Mutating a nanobody against a Streptomyces DUF4839 protein

The target is a DUF4839 domain-containing protein from Streptomyces, possibly a single domain of it: MITAQNSPEFAALLKAAPCGEANVNFATEHEGQTVAFDGSIRHMAAHADDQTRYDFLLGPGDKGPQTTDGPNFKYEDVNTGNLHLTGKEVPATIAVGDEFRFIAEVIEFNTAQCLFRLAPVSTETR

The starting binder is a nanobody: QVQLQESGGGLVQPGGSLRLSCAASGTISKDSMVGWYRQAPGKERELVASINIFDFPQYAESVEGRFTISRDNVKNTLYLQMNSLKPEDTAMYYCRDYASESWGQGTQVTVSS

Predicted complex (target, then binder):
Amino acid sequence: MITAQNSPEFAALLKAAPCGEANVNFATEHEGQTVAFDGSIRHMAAHADDQTRYDFLLGPGDKGPQTTDGPNFKYEDVNTGNLHLTGKEVPATIAVGDEFRFIAEVIEFNTAQCLFRLAPVSTETR
Amino acid sequence: QVQLQESGGGLVQPGGSLRLSCAASGTISKDSMVGWYRQAPGKERELVASINIFDFPQYAESVEGRFTISRDNVKNTLYLQMNSLKPEDTAMYYCRDYASESWGQGTQVTVSS
Repeated sequence: MITAQNSPEFAALLKAAPCGEANVNFATEHEGQTVAFDGSIRHMAAHADDQTRYDFLLGPGDKGPQTTDGPNFKYEDVNTGNLHLTGKEVPATIAVGDEFRFIAEVIEFNTAQCLFRLAPVSTETR
Repeated sequence: QVQLQESGGGLVQPGGSLRLSCAASGTISKDSMVGWYRQAPGKERELVASINIFDFPQYAESVEGRFTISRDNVKNTLYLQMNSLKPEDTAMYYCRDYASESWGQGTQVTVSS
């Protein structure tokens, strides 16, 4: 499991702009590997017209949804069960601005959208 | 192949305002991030503001609260409203469409008393 503590490369990625060579290189080198980071939900939208499935944008740190600091991580087409919420006082609902420790699998980086696609493994309260 | 043309730069006093425009020669994909970058002499280009595919604006910390990015999909134009300009904002400003990998030629913004 890759973290900012055990990977200088990942630590640098979390501070980089949302689009660039660092994103492409990390996704290429670590496809299928698991990362963990403290972050927040930047955006939620229904996936297609299904109100039970969402696209999420996540960002590292707690700088709010409008910063250009760090990647825009994307979970695509997930329900809240796919997040596997765990920890103390798990909330009944989730919203933009909520803060968690995200544990996720590296999927790919989309250079046109500048979105770093991840798949959720677990989501821990903090 | 999308071609981008920036306009609206100029010389302005500190505290002033400018509105930059970026006209596109073709349709910008709604699956593309678009943004404004700036480059001061001797520095790397830096992302100033962007709109992602969810029409969600993001800003560099140095300009948040002062700059506003927007777009008009009918006119195929991206805008950057710059308020409360500071000498540190002096740079060549570029727009970018990520799907087509296009840059504009830039428009100069100079903030000086």

Numbering is sequential along each chain rather than by an antibody scheme. All structures and binding effects here come from computation, not experiment.

CDR2 supplies much of the starting interface. Its Ile53 and Phe54 lie against the target's strands, while Phe56, Gln58 and Tyr59 follow the target loop from Pro65 to Thr68. Framework Leu47 and Ala60 also meet that loop's Thr68. Met33 in CDR1 and Tyr98 in CDR3 sit against the target's Ala112 and Cys114. Each candidate is made from, and compared with, the best design so far, called the template.

1. The first candidate combines N52D, I53E and Y59R in CDR2. Asn52 grazes the target's Leu57 and Asn72, Ile53 packs against its Gln113 and Leu115, and Tyr59 forms backbone hydrogen bonds with its Gln66 and Thr68. The candidate underperforms badly in silico, with no reliable pose. Acids beside target leucines may be costly, but no mutation is isolated.

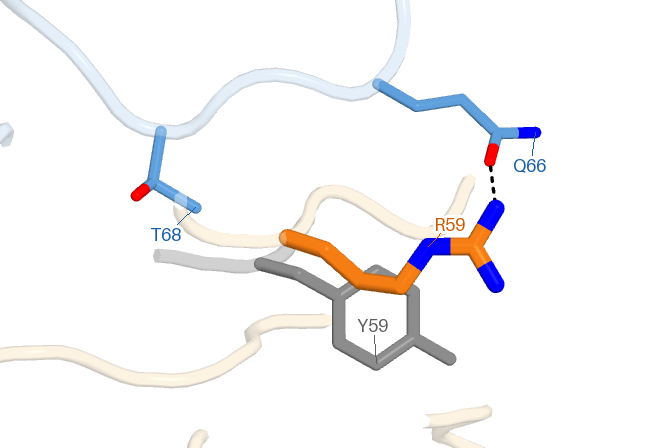
Y59R beside target Gln66 and Thr68, with the old side chain gray, the new one orange and target residues blue. Only one of the repeated predictions is pictured each time, with dashes for its possible hydrogen bonds; some don't hold up in repeat predictions, and the text doesn't count them.

2. Next come S50R, N52G and F56Y. Ser50 brushes target Thr68, Asn52 makes only light contact, and Phe56 rests on target Pro65 and Gln66. In silico, this combination falls far below the template. Arg50 reaches target Pro18, Gly52 has no stable partner, and Tyr56 hydrogen-bonds to the target backbone at Pro65 and Gln66. However, binder Leu47 loses Pro18 and Tyr59 loses its backbone pairing with Thr68, suggesting that the new bulk displaces existing contacts.

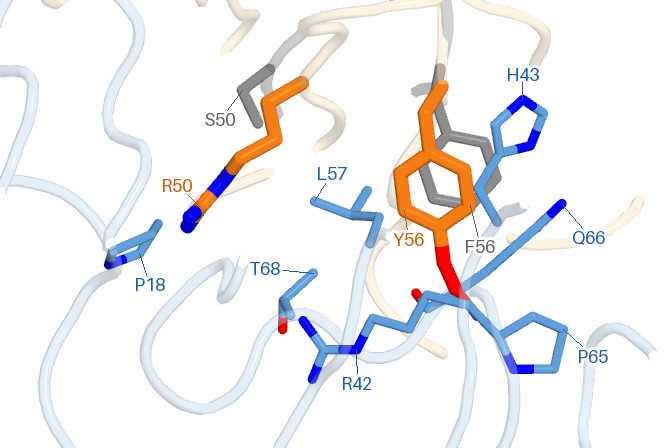
F56Y and S50R with target Pro18, His43, Pro65, Gln66 and Thr68.

3. Y59L accompanies Y98F and A99S in CDR3. Tyr59 bonds to the target loop, Tyr98 packs against target Cys19, Ala112 and Cys114, and Ala99 skims Ala112. This candidate underperforms in silico. Leu59 keeps the backbone pairing but drops another bond to Thr68, Phe98 loses Ala112, and Ser99 still skims it. Either loss might contribute.

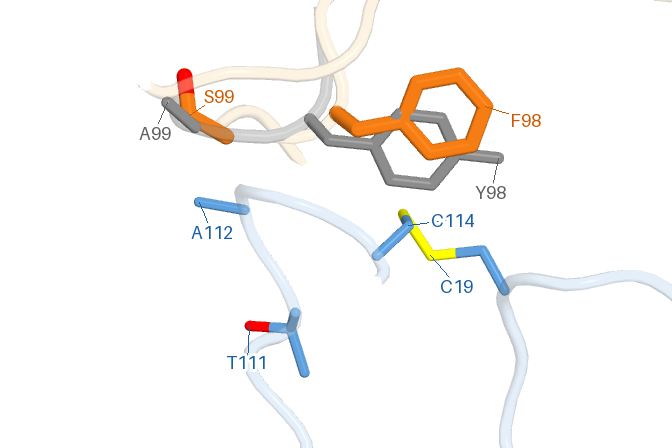
Y98F and A99S near target Cys19, Ala112 and Cys114.

4. S50R and F56Y now appear without N52G, replacing the serine near target Thr68 and the phenylalanine on target Pro65 and Gln66. The pair underperforms severely in silico and yields no dependable pose. Gly52 is therefore not needed for a large loss. Arginine may crowd position 50, although Tyr56 cannot be cleared.

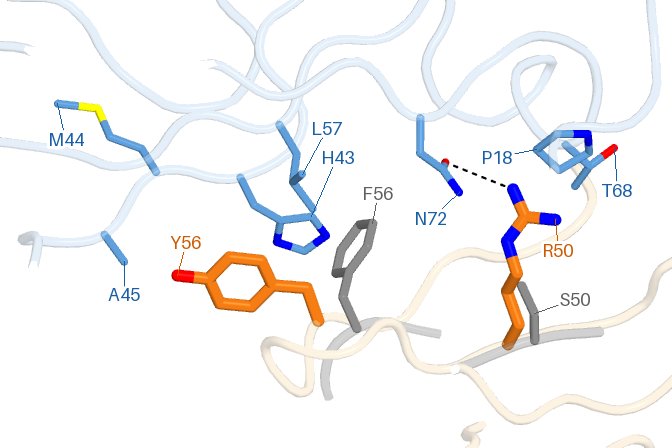
F56Y and S50R with target Pro18, His43, Leu57 and Thr68.

5. D31S alters a CDR1 residue that only grazes target Ala112 and Gln113. The candidate roughly matches the template in silico and is not kept. Ser31 makes the same faint contacts, so the acid appears dispensable.

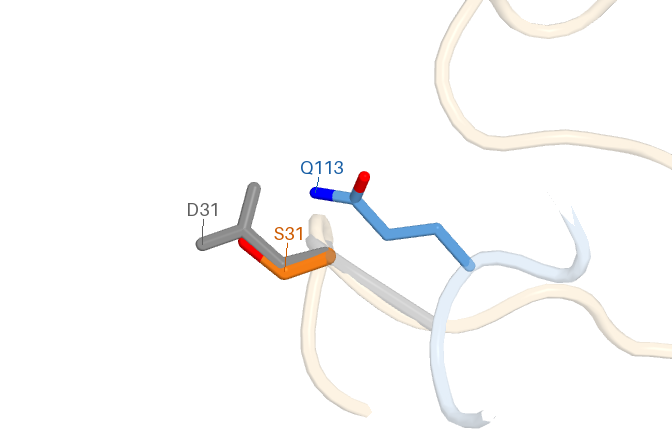
D31S next to target Gln113.

6. F54W is paired with Y59N. Phe54 lies on the target's His43, Asp55 and Leu57, and Tyr59 runs along its Gln66 and Thr68. Together the mutations underperform in silico. Trp54 trades Asp55 for target Lys74 and Leu115, while Asn59 loses the same bond that Leu59 did. The larger ring may fit less well, or replacing Tyr59 may be the cost.

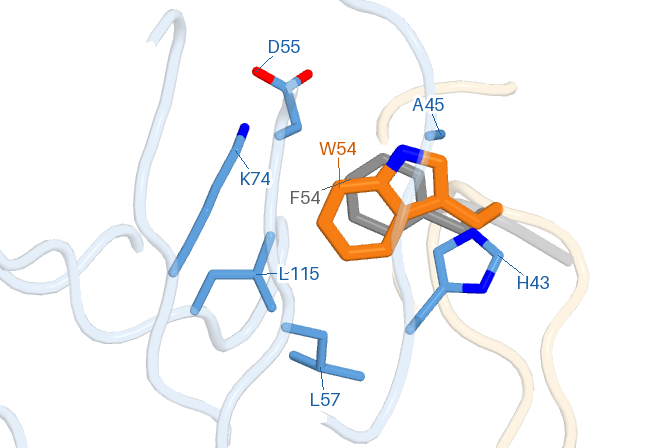
F54W among target His43, Asp55, Leu57, Lys74 and Leu115.

7. S32D places an acid in CDR1, where serine lightly touches target Ala112. Performance in silico is essentially unchanged, and the template stays. Asp32 remains marginal to the interface, which probably explains the tolerance.

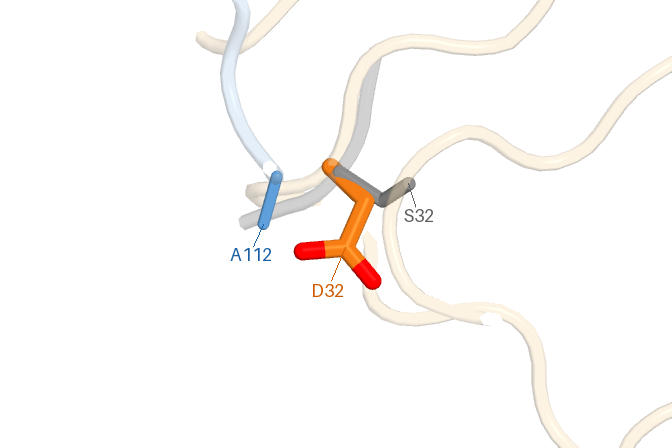
S32D beside target Ala112.

8. Q58L replaces a glutamine that packs on target Gln66 and hydrogen-bonds to target Asn72 and the Thr67 backbone. This single mutation underperforms drastically in silico, leaving no trustworthy pose. Leucine is similar in size but has no polar side-chain atoms, so the amide's bonds probably anchor CDR2.

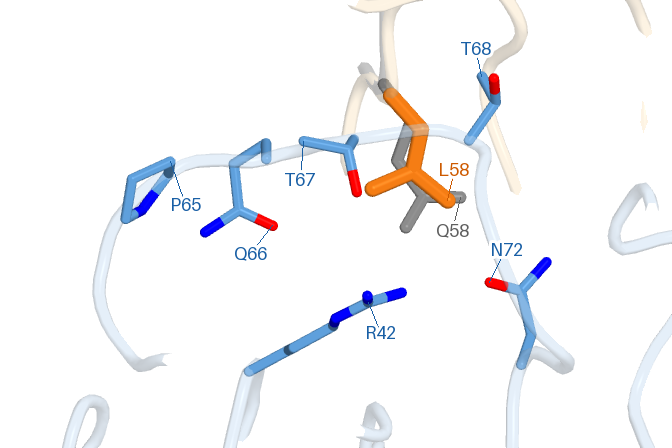
Q58L with target Gln66, Thr67 and Asn72.

9. S50R, I53L and Q58G change the serine near target Thr68, the isoleucine on target Gln113 and Leu115, and the glutamine bonded to target Thr67 and Asn72. The result underperforms by a wide margin in silico, and its pose is uncertain. Losing the Gln58 amide could suffice, so little is learned about the other mutations.

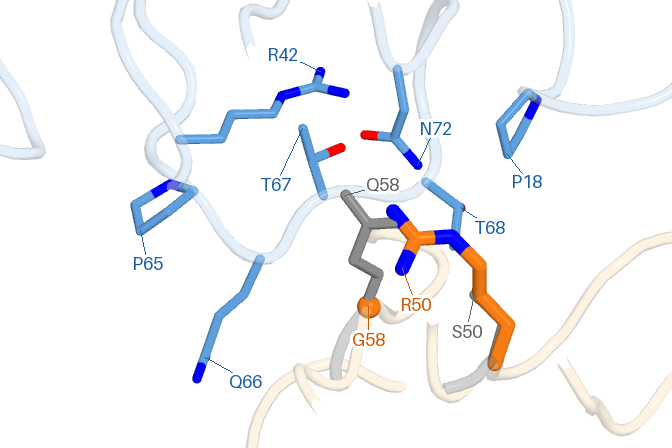
Q58G and S50R laid onto the template's pose, near target Pro18, Thr67, Thr68 and Asn72.

10. D31N comes with Y98N. Asp31 skims target Ala112 and Gln113, while Tyr98 covers target Cys19, Ala112 and Cys114. The candidate outperforms in silico and becomes the template. Asn31 stays peripheral, but Asn98 hydrogen-bonds to the backbone of target Thr111 and packs on Ala112, and binder Met33 now reaches Cys19. The new bond is a plausible cause, though neither mutation is tested alone.

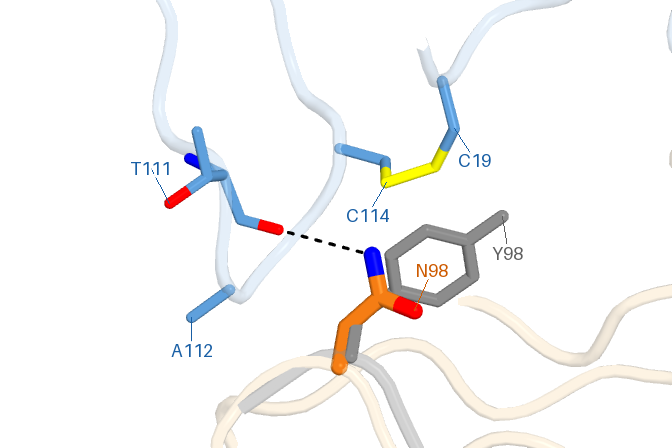
Y98N with target Cys19, Thr111, Ala112 and Cys114.

11. N98D turns the amide bonded to target Thr111 into a carboxylate. In silico, it underperforms heavily. Asp98 packs on target Ala112 and Cys114, but the hydrogen bond disappears. Asparagine can donate to a backbone carbonyl and charged aspartate cannot, which may explain the gap between such similar shapes.

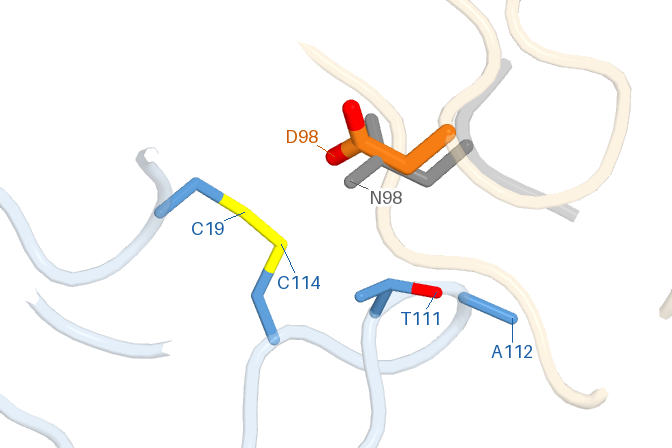
N98D near target Thr111, Ala112 and Cys114.

12. N52I makes a hydrophobic residue of an asparagine that now brushes only target Leu57. It outperforms the template in silico and is carried forward. Ile52 lightly touches target Leu57, Asn72, Gln113 and Leu115, while binder Ile53 gains target Lys74 and Phe54 gains target Ala45. A branched nonpolar side chain may suit the nearby leucines and settle its neighbors.

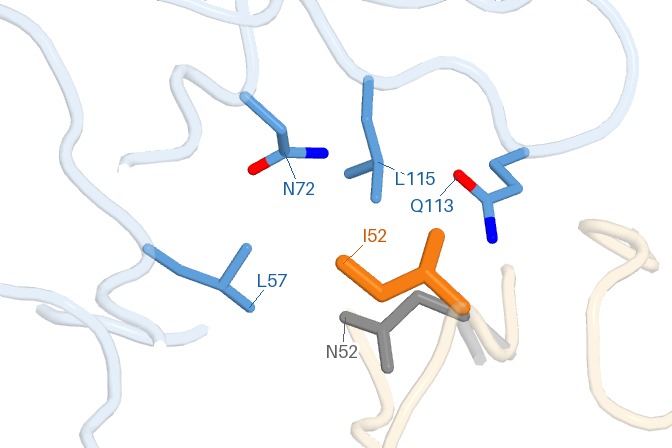
N52I among target Leu57, Asn72, Gln113 and Leu115.

13. I52P, I53M and F54H rewrite the CDR2 tip. Ile52 grazes the target leucines, Ile53 packs on target Lys74, Gln113 and Leu115, and Phe54 covers target His43, Ala45, Asp55 and Leu57. The trio underperforms sharply in silico. Pro52 remains in faint contact, Met53 packs only on Leu57, and His54 finds no lasting partner. The hydrophobic fit seems to unravel, though the blame cannot be divided.

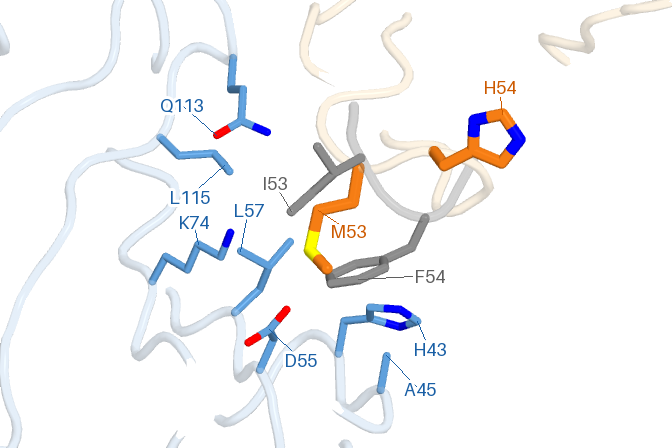
I53M and F54H with target His43, Ala45, Leu57, Lys74 and Leu115.

14. N98P replaces the asparagine that bonds to target Thr111 and rests on Ala112. The candidate greatly underperforms in silico. Pro98 packs only on target Cys114, and binder Met33 and Ile53 both lose target Gln113. Proline cannot donate a hydrogen bond and may also distort CDR3.

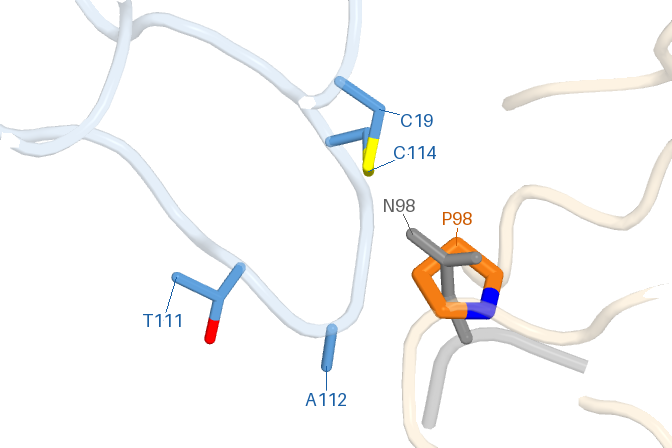
N98P near target Thr111, Ala112 and Cys114.

15. N31D, F56I and A99G touch every CDR. Asn31 and Ala99 both skim target Ala112, while Phe56 in this template packs on target His43, Leu57, Pro65 and Gln66. The combination outperforms in silico and becomes the template. Asp31 and Gly99 remain peripheral, Ile56 keeps His43 and Pro65, and binder Gln58 gains a hydrogen bond to the Pro65 backbone. A smaller residue at 56 may let Gln58 approach more closely, but the credit cannot be assigned.

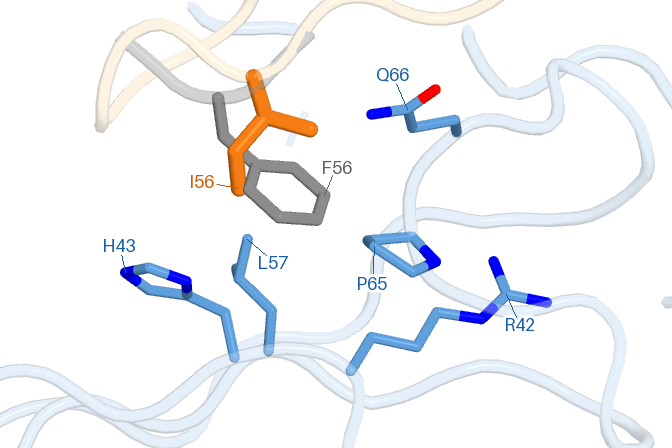
F56I with target His43, Leu57, Pro65 and Gln66.

16. S50A removes the hydroxyl from a serine that brushes target Thr68. The candidate is level with the template in silico and is not adopted. Ala50 makes no persistent contact, suggesting that the hydroxyl adds little.

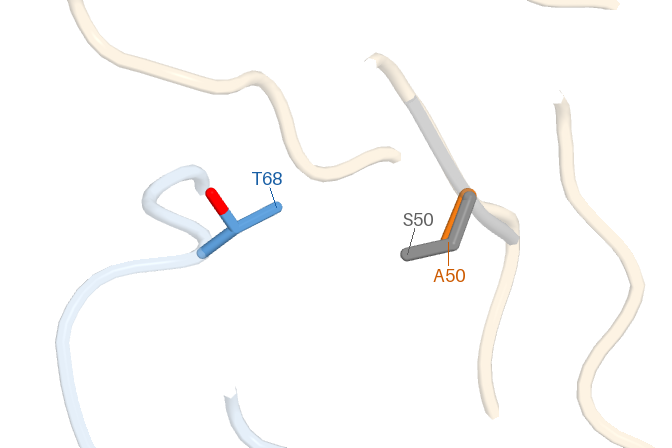
S50A beside target Thr68.

The best design is candidate 15, which carries N52I, F56I, Y98N and A99G, with Asp31 restored. It far outperforms the start in silico, and its interface is predicted with confidence.

Its sequence is: QVQLQESGGGLVQPGGSLRLSCAASGTISKDSMVGWYRQAPGKERELVASIIIFDIPQYAESVEGRFTISRDNVKNTLYLQMNSLKPEDTAMYYCRDNGSESWGQGTQVTVSS

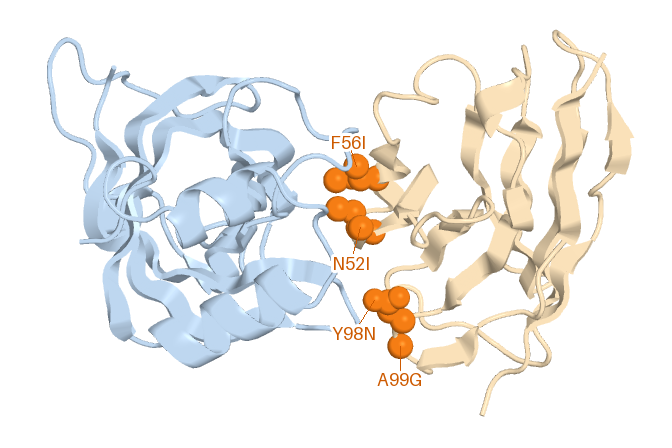
The final complex, with the target pale blue, the binder pale orange and side chains that differ from the start as orange spheres.

For this target, the predictions favor hydrophobic packing flanked by neutral hydrogen-bonding side chains. Binder Ile52, Ile53 and Phe54 suit the surface around the target's His43, Ala45, Leu57 and Leu115, with Ile56 against His43 and Pro65. The clearest polar preferences are Gln58, bonding to target Asn72 and the backbone of Pro65 and Thr67, and Asn98, bonding to the backbone of target Thr111. Binder Met33 and Tyr59 add backbone pairing, and Leu47 packs on target Pro18 and Thr68. Positions 31 and 32 tolerate the small polar residues tried, and position 50 accepts serine or alanine.

The predictions disfavor leucine at 58 and aspartate or proline at 98. Arginine at 50, charges at 52 and 53, and replacements for Phe54 or Tyr59 also appear only in underperforming candidates, but always alongside other mutations, so those warnings are less certain.